Engineer: This site on the DUF4180 domain-containing protein from Clostridium kluyveri mixes greasy side chains with charged ones and loop backbone. A binder has to cover the first without stranding the polar groups.

The target sequence is: MIYISGIKNIKFNDSFNLLWNLQGDLNLEKFILCKITICKIGGSSLMFYCENELDKALKEQIFNIKIYFSDNYNLVVSGVLSKLFKSGVNNYYELVYVNTPDTIKDKIFSKMFKKQMEMKSGIGW

The starting design, an 88-residue minibinder, is: SDAERLGRFVMRQLREKYEETLREVRREGRFTERMAREFLDTFLVLANMAGMVSGEDRERIYERLADAFEEMMEELNRVGEELEEARQ

This is the structural model for those sequences.
């Protein structure tokens, strides 16, 4: 018999975001505005950075982000931007998802699960 | 809702790993520490994903996962013991 105790005593962060460095394209309508680096992905938003100042473009517009995953799978999310902070030459933004199809959300969950399982193998959980 | 969708996703993944583990137990005739470790690892990743939502929804998803994991571990242990006894 194998016992595992303390399961309900495990604590975790109030919010979870998977740390990644994924490449992406930030688009407005049909235009590619810039290339971005996606550094955090969460259930309702993601964080990215780029060198571009986007302050004048942020208000009341829906942006698309094309996410390039390492297995040659691409995903497009849509949302509104807000600026978070600047660090060095990089400007950090949050995209909060709007009108994201259920199939896209499921794929994000699947990619996040797969990545965490890969990291656990490397981290020694 | 996003919380309901996340909850269904993580519960599905846990159930799939449980069924895989149960098939291994039946094939090998015992429930091993390696099998238990791999099942626990899957649970821990899924429980950590509950952090993608906040507040009451996160706590509810985690509790549901933990309850299911405990029940599944009890069944894996029971089946493993039953199979070992049948071999004697």
């Amino acid at each position: 018999m194998i016992y595992i105790s303390g399961i309900k005593n495990i604590k975790f962060n109030d919010s979870f975001n998977l740390l990644w460095n994924l490449q992406g394209d930030l688009n407005l309508e049909k235009f590619i505005l810039c290339k971005i680096t996606i550094c955090k992905i969460g259930g309702s938003s993601l964080m990215f950075y780029c060198e571009n100042e986007l302050d004048k473009a942020l208000k009341e517009q829906i942006f698309n982000i094309k996410i390039y995953f390492s297995d040659n799978y691409n995903l497009v999310v849509s949302g509104v931007l807000s600026k978070l902070f600047k660090s060095g030459v990089n400007n950090y933004y949050e995209l909060v998802y709007v009108n994201t199809p259920d199939t896209i959300k499921d794929k994000i969950f699947s990619k996040m699960f797969k990545k965490q399982m890969e990291m656990k193998s490397g981290i020694g959980w | 809702s996003d919380a309901e969708r996340l909850g269904r996703f993580v519960m599905r993944q846990l159930r799939e790993k449980y069924e895989e583990t149960l098939r291994e137990v039946r094939r090998e005739g015992r429930f091993t520490e390696r099998m238990a470790r791999e099942f626990l690892d899957t649970f821990l990743v899924l429980a950590n994903m509950a952090g993608m939502v906040s507040g009451e929804d996160r706590e509810r998803i985690y509790e549901r996962l933990a309850d299911a994991f405990e029940e599944m571990m009890e069944e894996l242990n029971r089946v493993g013991e039953e199979l070992e006894e049948a071999r004697q």

Analyst: Every structure and binding change here is computed by a model, not measured. The binder's first two helices meet the target helix bearing Phe109 and Phe113, while its second and third meet the target's N-terminal stretch, Met1 to Phe16. Mutations are always in the binder, and each design is compared with the reference, the best so far.

Engineer: True or false: Glu33→Met, Ala47→Lys and Met49→Tyr make the starting design a weaker binder.

Analyst: True, it is predicted to be much weaker, and no reliable pose emerges. All three sit in helix 2. Glu33 and Ala47 only graze the target, but Met49 lies against target Phe109 and Phe113. A rigid ring may not fit there, and lysine may bring charge too near target Phe12.

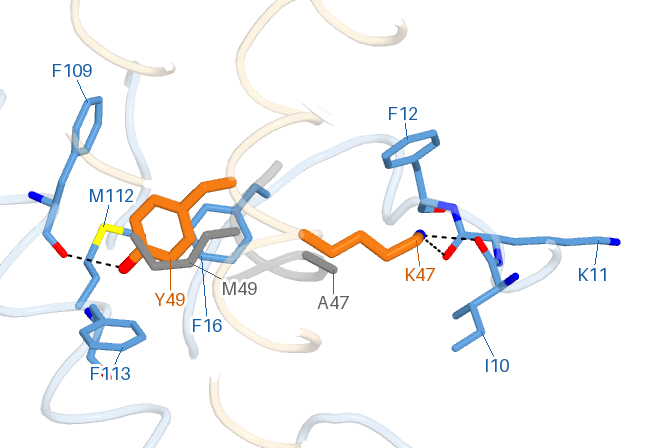
Met49→Tyr and Ala47→Lys near target Phe12, Phe109 and Phe113, with old side chains gray, new ones orange and target residues blue. These views use one predicted model apiece and draw its polar contacts as dashes; a bond that most other predictions lack is treated as absent in the text.

Engineer: How would you characterise the impact of Phe9→Tyr, Leu44→Ile and Phe69→Leu on the bound state?

Analyst: The modelled bound state is greatly destabilised, leaving its geometry uncertain. In the reference, Phe9 in helix 1 covers target Phe109, Ser110 and Phe113, Leu44 meets target Trp125, and Phe69 in helix 3 meets target Ile4 and Ile7. Three hydrophobic contact points change together, so the blame cannot be assigned.

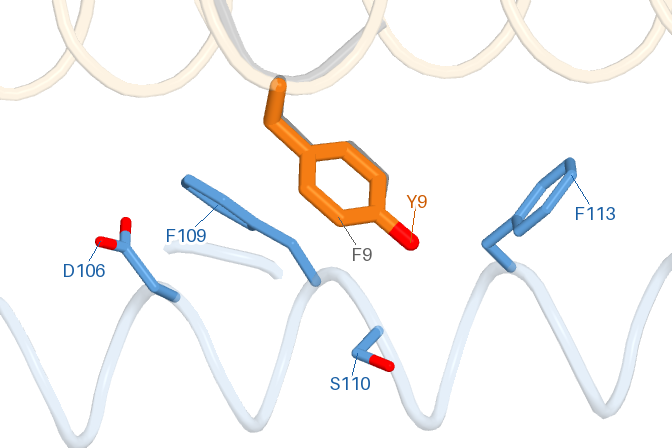
Phe9→Tyr beside target Phe109, Ser110 and Phe113.

Engineer: Classify the effect of Phe9→Pro and Met49→Ala on binding as increased, decreased or unchanged.

Analyst: Sharply decreased, by prediction, with no dependable placement. Both original side chains rest on target Phe109 and Phe113. Shrinking them probably uncovers those rings, and proline may also distort helix 1.

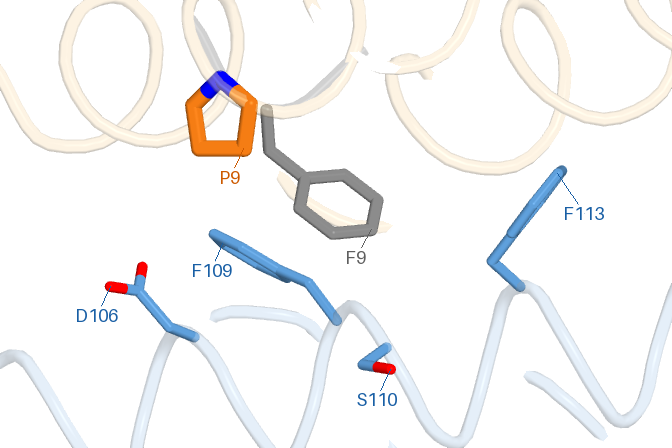
Phe9→Pro laid onto the earlier design's pose, near target Phe109 and Phe113.

Engineer: Is Leu46→Pro with Ala47→Pro an upgrade over the reference?

Analyst: No, it's a large predicted downgrade, without a credible complex. Leu46 touches target Phe113, and Ala47 skims target Phe12. Proline lacks the amide hydrogen a helix needs, so consecutive prolines probably disrupt helix 2.

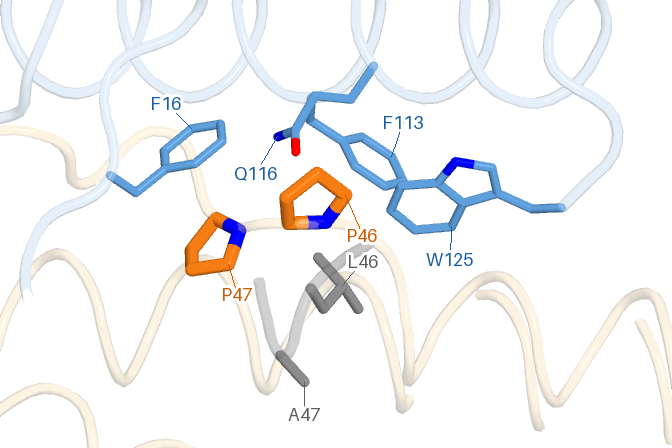
Leu46→Pro and Ala47→Pro laid onto the earlier design's pose, near target Phe16 and Phe113.

Engineer: True or false: Arg37→Lys, Leu46→Ala and Tyr62→Val weaken binding.

Analyst: False, predicted binding strengthens, and this becomes the reference. Lys37 has no lasting contact, Ala46 mostly withdraws from target Phe113, and Thr42 loses its packing there. Val62 in helix 3 stays on target Phe12 but gives up tyrosine's hydrogen bond to the target Ile7 backbone. Meanwhile, binder Leu44 gains target Phe12, Met49 gains target Met112, and Glu70 forms a salt bridge with target Lys8. Smaller side chains may let the helices settle differently, though no single mutation can take the credit.

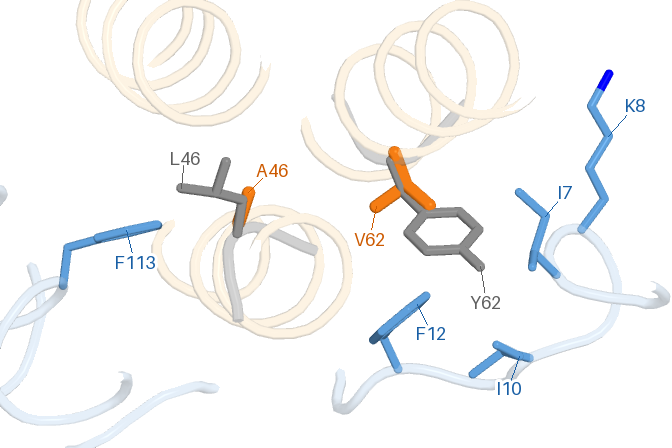
Tyr62→Val and Leu46→Ala with target Ile7, Phe12 and Phe113.

Engineer: What do Thr32→Ile and Met49→Ile do to the bound state?

Analyst: They severely destabilise it in the model, which finds no convincing pose. Thr32, in a loop, only brushes target Ile2, whereas Met49 fits among target Phe109, Met112 and Phe113. That makes Met49 the likelier cause: isoleucine is hydrophobic too, but shorter and branched near the backbone.

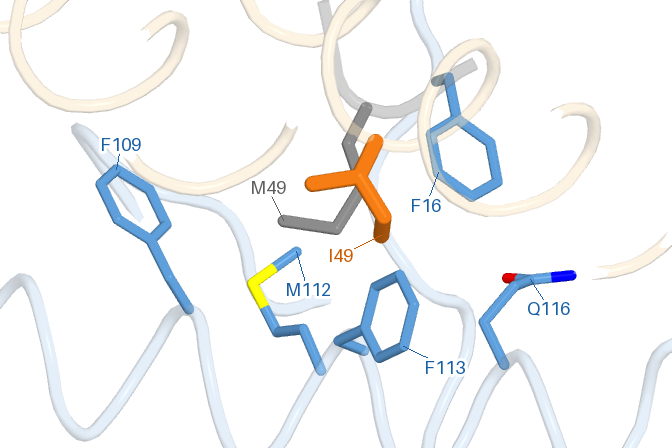
Met49→Ile among target Phe109, Met112 and Phe113.

Engineer: With Thr42→Ser, Arg58→Tyr and Asn77→Leu, is binding increased, decreased or unchanged?

Analyst: Decreased, the model predicts. Position 42 stays marginal. In helix 3, Tyr58 trades a salt bridge with target Asp14 for packing along that loop and a hydrogen bond to the target Phe12 backbone. Leu77 loses asparagine's packing on target Met1 and Ile2 and its hydrogen bond to the Ile2 backbone, while Leu40 leaves target Ile4. A looser hold on the N-terminus may be the cost.

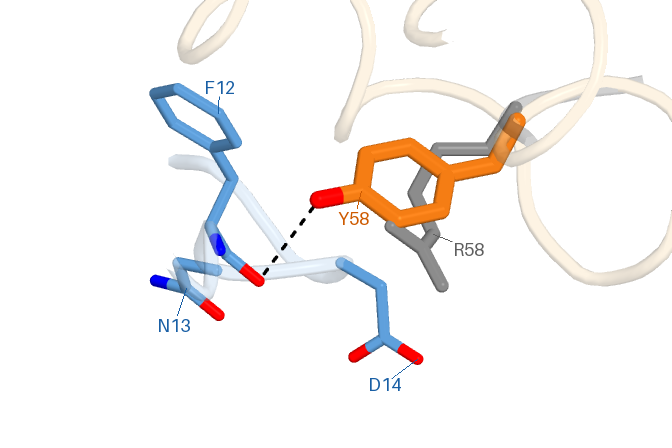
Arg58→Tyr alongside target Phe12, Asn13 and Asp14.

Engineer: Does Phe9→Thr with Met49→Arg improve on the reference?

Analyst: No, it's a steep computed downgrade, with no trustworthy pose. Threonine offers much less surface to target Phe109 and Phe113 than Phe9 does, and arginine puts a charge where Met49 meets those same rings. Either could spoil the hydrophobic patch.

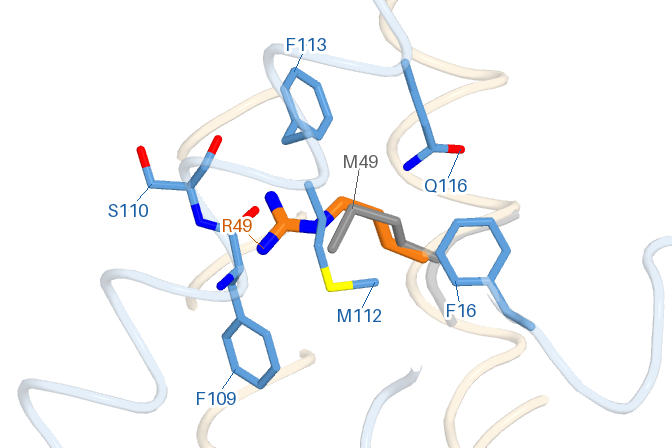
Met49→Arg laid onto the earlier design's pose, near target Phe109, Met112 and Phe113.

Engineer: True or false: Phe31→Trp, Arg58→Gln and Val62→Arg make a weaker binder.

Analyst: False, it is expected to be stronger, and all three carry forward into the new reference. Trp31 keeps the loop's contact with target Ile2. Gln58 gives up the salt bridge to target Asp14 but packs against that residue and hydrogen-bonds to its backbone. Arg62 still lies on target Phe12 and adds a hydrogen bond to the target Asn13 backbone. Long polar side chains plausibly suit this loop because they can both cover it and satisfy its exposed peptide groups.

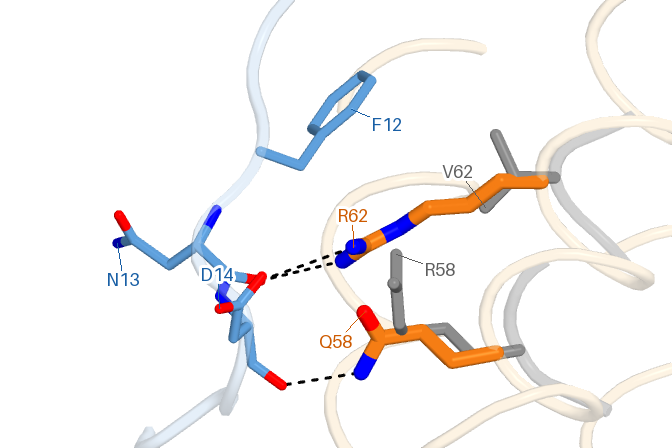
Arg58→Gln and Val62→Arg beside target Phe12, Asn13 and Asp14.

Engineer: How does the bound state respond to Val45→Tyr, Asn48→Tyr and Gln58→Val?

Analyst: It is predicted to be heavily destabilised, and the pose is unresolved. In helix 2, Val45 nestles against target Phe113, Gln116 and Met117, while Asn48 touches target Phe16 and hydrogen-bonds to Gln116. Tyrosines a turn apart may crowd this area, and valine's side chain cannot replace Gln58's hydrogen bond.

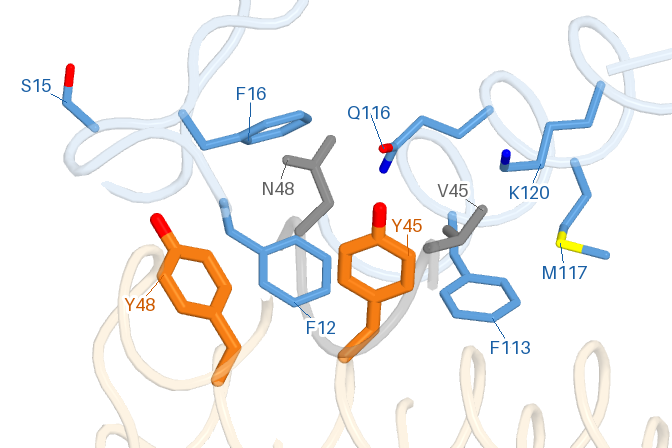
Val45→Tyr and Asn48→Tyr laid onto the earlier design's pose, near target Phe16, Phe113 and Gln116.

Engineer: Classify the effect of Phe9→Tyr, Leu44→Ala and Asn48→Tyr on binding.

Analyst: Greatly decreased, in the prediction. Tyr9 keeps phenylalanine's partners, while Ala44 leaves target Phe12 for Trp125. Tyr48 loses the hydrogen bond to target Gln116 but gains others to the backbone of target Ser15 and Asn17. However, binder Gly51, Gln58 and Arg62 lose their hydrogen bonds to the backbone of target Phe16, Asp14 and Asn13, respectively. The new contacts seem to come at the expense of the existing fit along that loop.

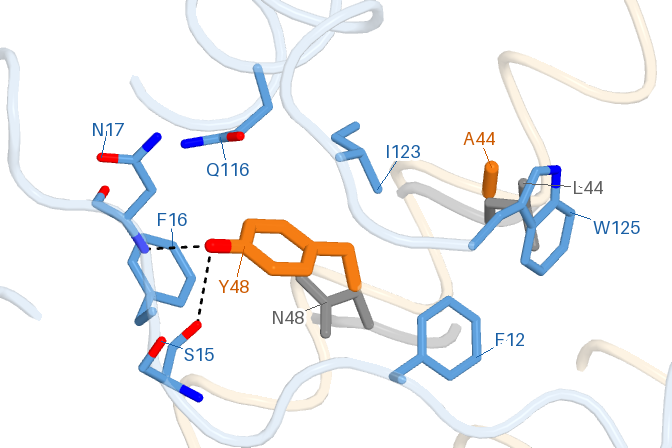
Asn48→Tyr and Leu44→Ala with target Phe12, Ser15, Asn17 and Trp125.

Engineer: Is the design with Leu40→Val, Met73→Asp and Asn77→Tyr an upgrade?

Analyst: No, it's a predicted sideways move, so the reference stays. Val40 and Asp73 both keep contact with target Ile4, and Asp73 adds a hydrogen bond to its backbone. Tyr77 loses the hydrogen bond to target Ile2 but extends its packing to target Tyr3. Gains and losses along the N-terminus may roughly cancel.

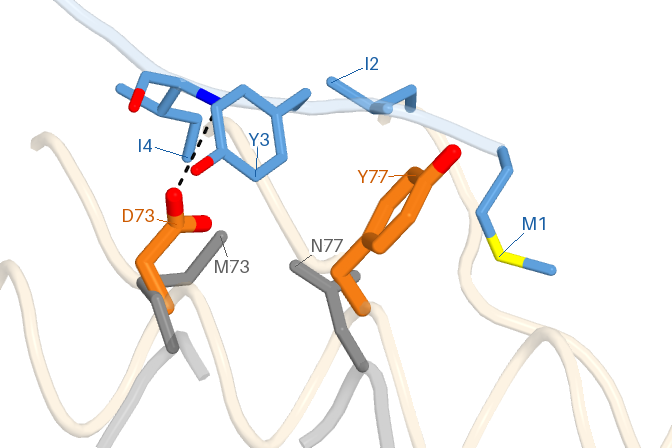
Asn77→Tyr and Met73→Asp along target Met1, Ile2, Tyr3 and Ile4.

Engineer: True or false: Arg5→Met and Glu28→Arg weaken binding.

Analyst: False, computed binding is stronger, making this the reference. Both are in helix 1, and position 28 has no stable target contact either way. Met5 keeps arginine's packing on target Asp102, Lys105 and Phe109 but loses its salt bridges to Asp102 and Asp106. Binder Arg12 now pairs with Asp106 instead. A neutral chain may sit better beside the target's lysine and phenylalanine, though an indirect effect of Arg28 remains possible.

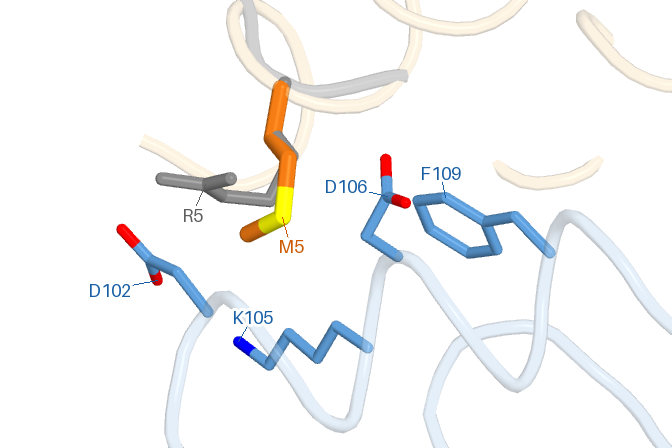
Arg5→Met beside target Asp102, Lys105, Asp106 and Phe109.

Engineer: How would you describe the bound state after Asn48→Met, Ala66→Glu and Glu81→Trp?

Analyst: Essentially unaltered in the model, so none is kept. Met48 adds target Phe12 and Gln116 to the existing Phe16 contact. In helix 3, Glu66 touches target Ile7 as well as Lys8, and position 81 still only skims target Met1. The broader contact brings no clear predicted benefit.

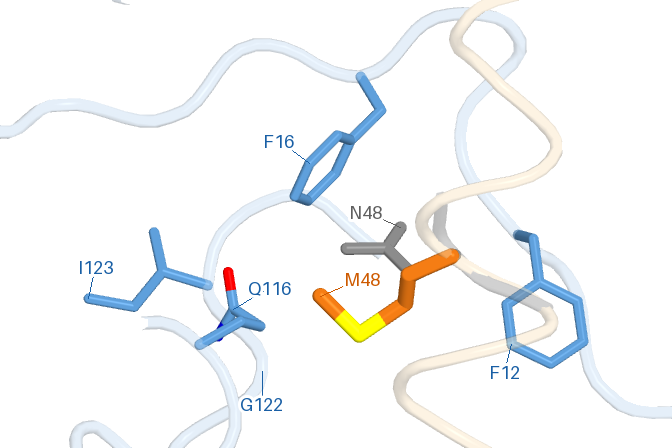
Asn48→Met among target Phe12, Phe16 and Gln116.

Engineer: Do Ala46→Asp and Ala66→Leu increase binding, decrease it or leave it unchanged?

Analyst: They decrease predicted binding drastically, and the binder has no reliable position. Ala46 lies at the edge of target Phe113, where a carboxylate could be poorly solvated. Ala66 touches target Lys8, and leucine might fit badly there, but the previous design accommodates glutamate, so size alone is an unlikely explanation.

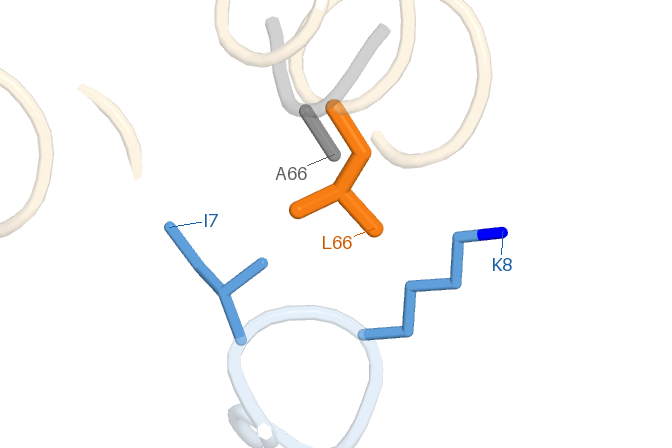
Ala66→Leu next to target Ile7 and Lys8.

Engineer: Is Arg12→Tyr with Gln58→His a step up from the reference?

Analyst: No, it's a major predicted downgrade. Tyr12 loses the salt bridge to target Asp106 and finds no steady partner. His58 hydrogen-bonds to target Asp14, but no longer to its backbone, and Arg62 loses its bond to target Asn13. Binder Glu63 gains a salt bridge with target Lys8, which apparently cannot offset the losses.

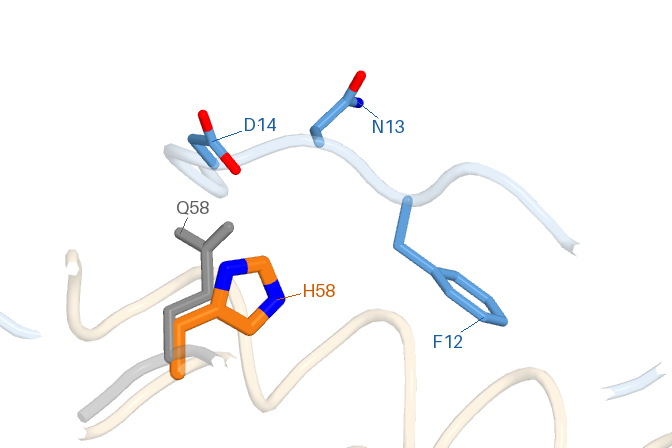
Gln58→His beside target Phe12, Asn13 and Asp14.

Engineer: True or false: Asp41→Tyr, Thr42→Val and Phe69→Leu give a weaker binder.

Analyst: True, it is modelled as weaker. In helix 2, Tyr41 extends from target Lys120 to Met117 and Trp125, with hydrogen bonds to the backbone of Gln116 and Lys120. But Val42 shifts from target Phe113 to Met117, and Leu69 keeps target Ile7 while losing Ile4. Thinner coverage of those hydrophobic residues may outweigh the tyrosine's additions.

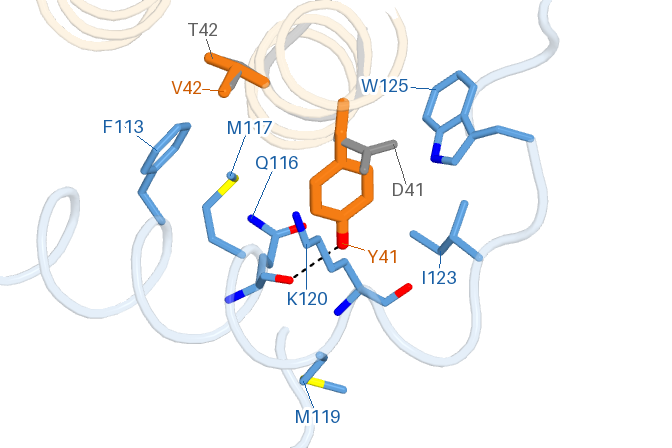
Asp41→Tyr and Thr42→Val with target Phe113, Met117, Lys120 and Trp125.

Engineer: What is the impact of Phe9→Tyr and Asn48→Gln on the bound state?

Analyst: It is destabilised, by prediction. Tyr9 retains target Phe109, Ser110 and Phe113, and Gln48 adds target Phe12 to Phe16, so the contacts don't explain the decline. Every design containing Tyr9 fares worse, which hints at a cost for burying its hydroxyl, but it never appears alone.

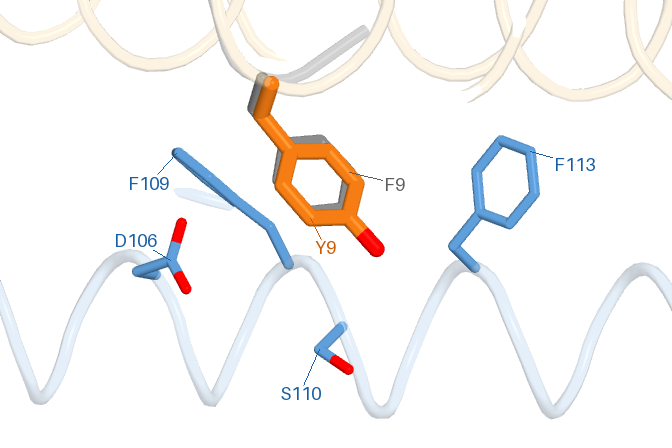
Phe9→Tyr against target Asp106, Phe109, Ser110 and Phe113.

Engineer: Which design is best overall?

Analyst: The one carrying Arg5→Met, Glu28→Arg, Phe31→Trp, Arg37→Lys, Leu46→Ala, Arg58→Gln and Tyr62→Arg, the last by way of valine. It is predicted to bind far better than the start, with a confidently modelled interface.

Its sequence is: SDAEMLGRFVMRQLREKYEETLREVRRRGRWTERMAKEFLDTFLVAANMAGMVSGEDQERIRERLADAFEEMMEELNRVGEELEEARQ

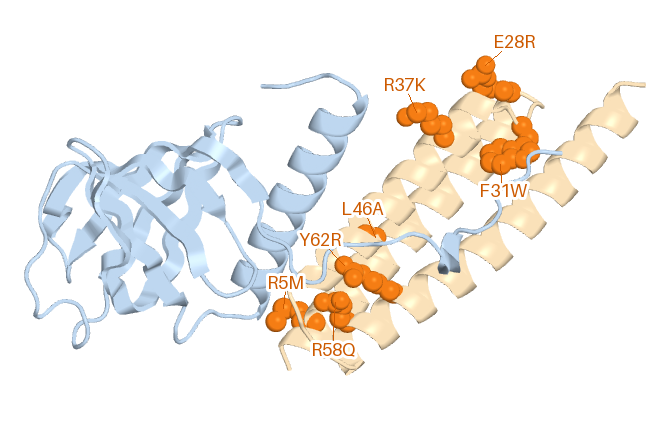
The whole final complex, with the target pale blue, the binder pale orange and side chains that differ from the start as orange spheres.

Engineer: What does this target want from a binder?

Analyst: The predictions favor hydrophobic cover for target Phe109 and Phe113, from an aromatic Phe9, a flexible Met49 and a compact Val45, with Met5 and Met52 alongside. Near the target's N-terminus, they favor Phe69 across Ile4 and Ile7, Leu44 on Phe12, and an aromatic residue at binder position 31 against Ile2.

Around that packing, they favor polar partners: binder Gln58, Arg62 and the Gly51 backbone for the target loop's backbone, and binder Asp2, Arg12 and Asp67 for target Lys105, Asp106 and Lys8, respectively.

They disfavor helical prolines, charge at binder positions 46, 47 or 49, replacing Phe9 or Met49, and extra contacts that displace the loop's hydrogen bonds. Since mutations always come in groups here, each preference for an individual position remains an inference.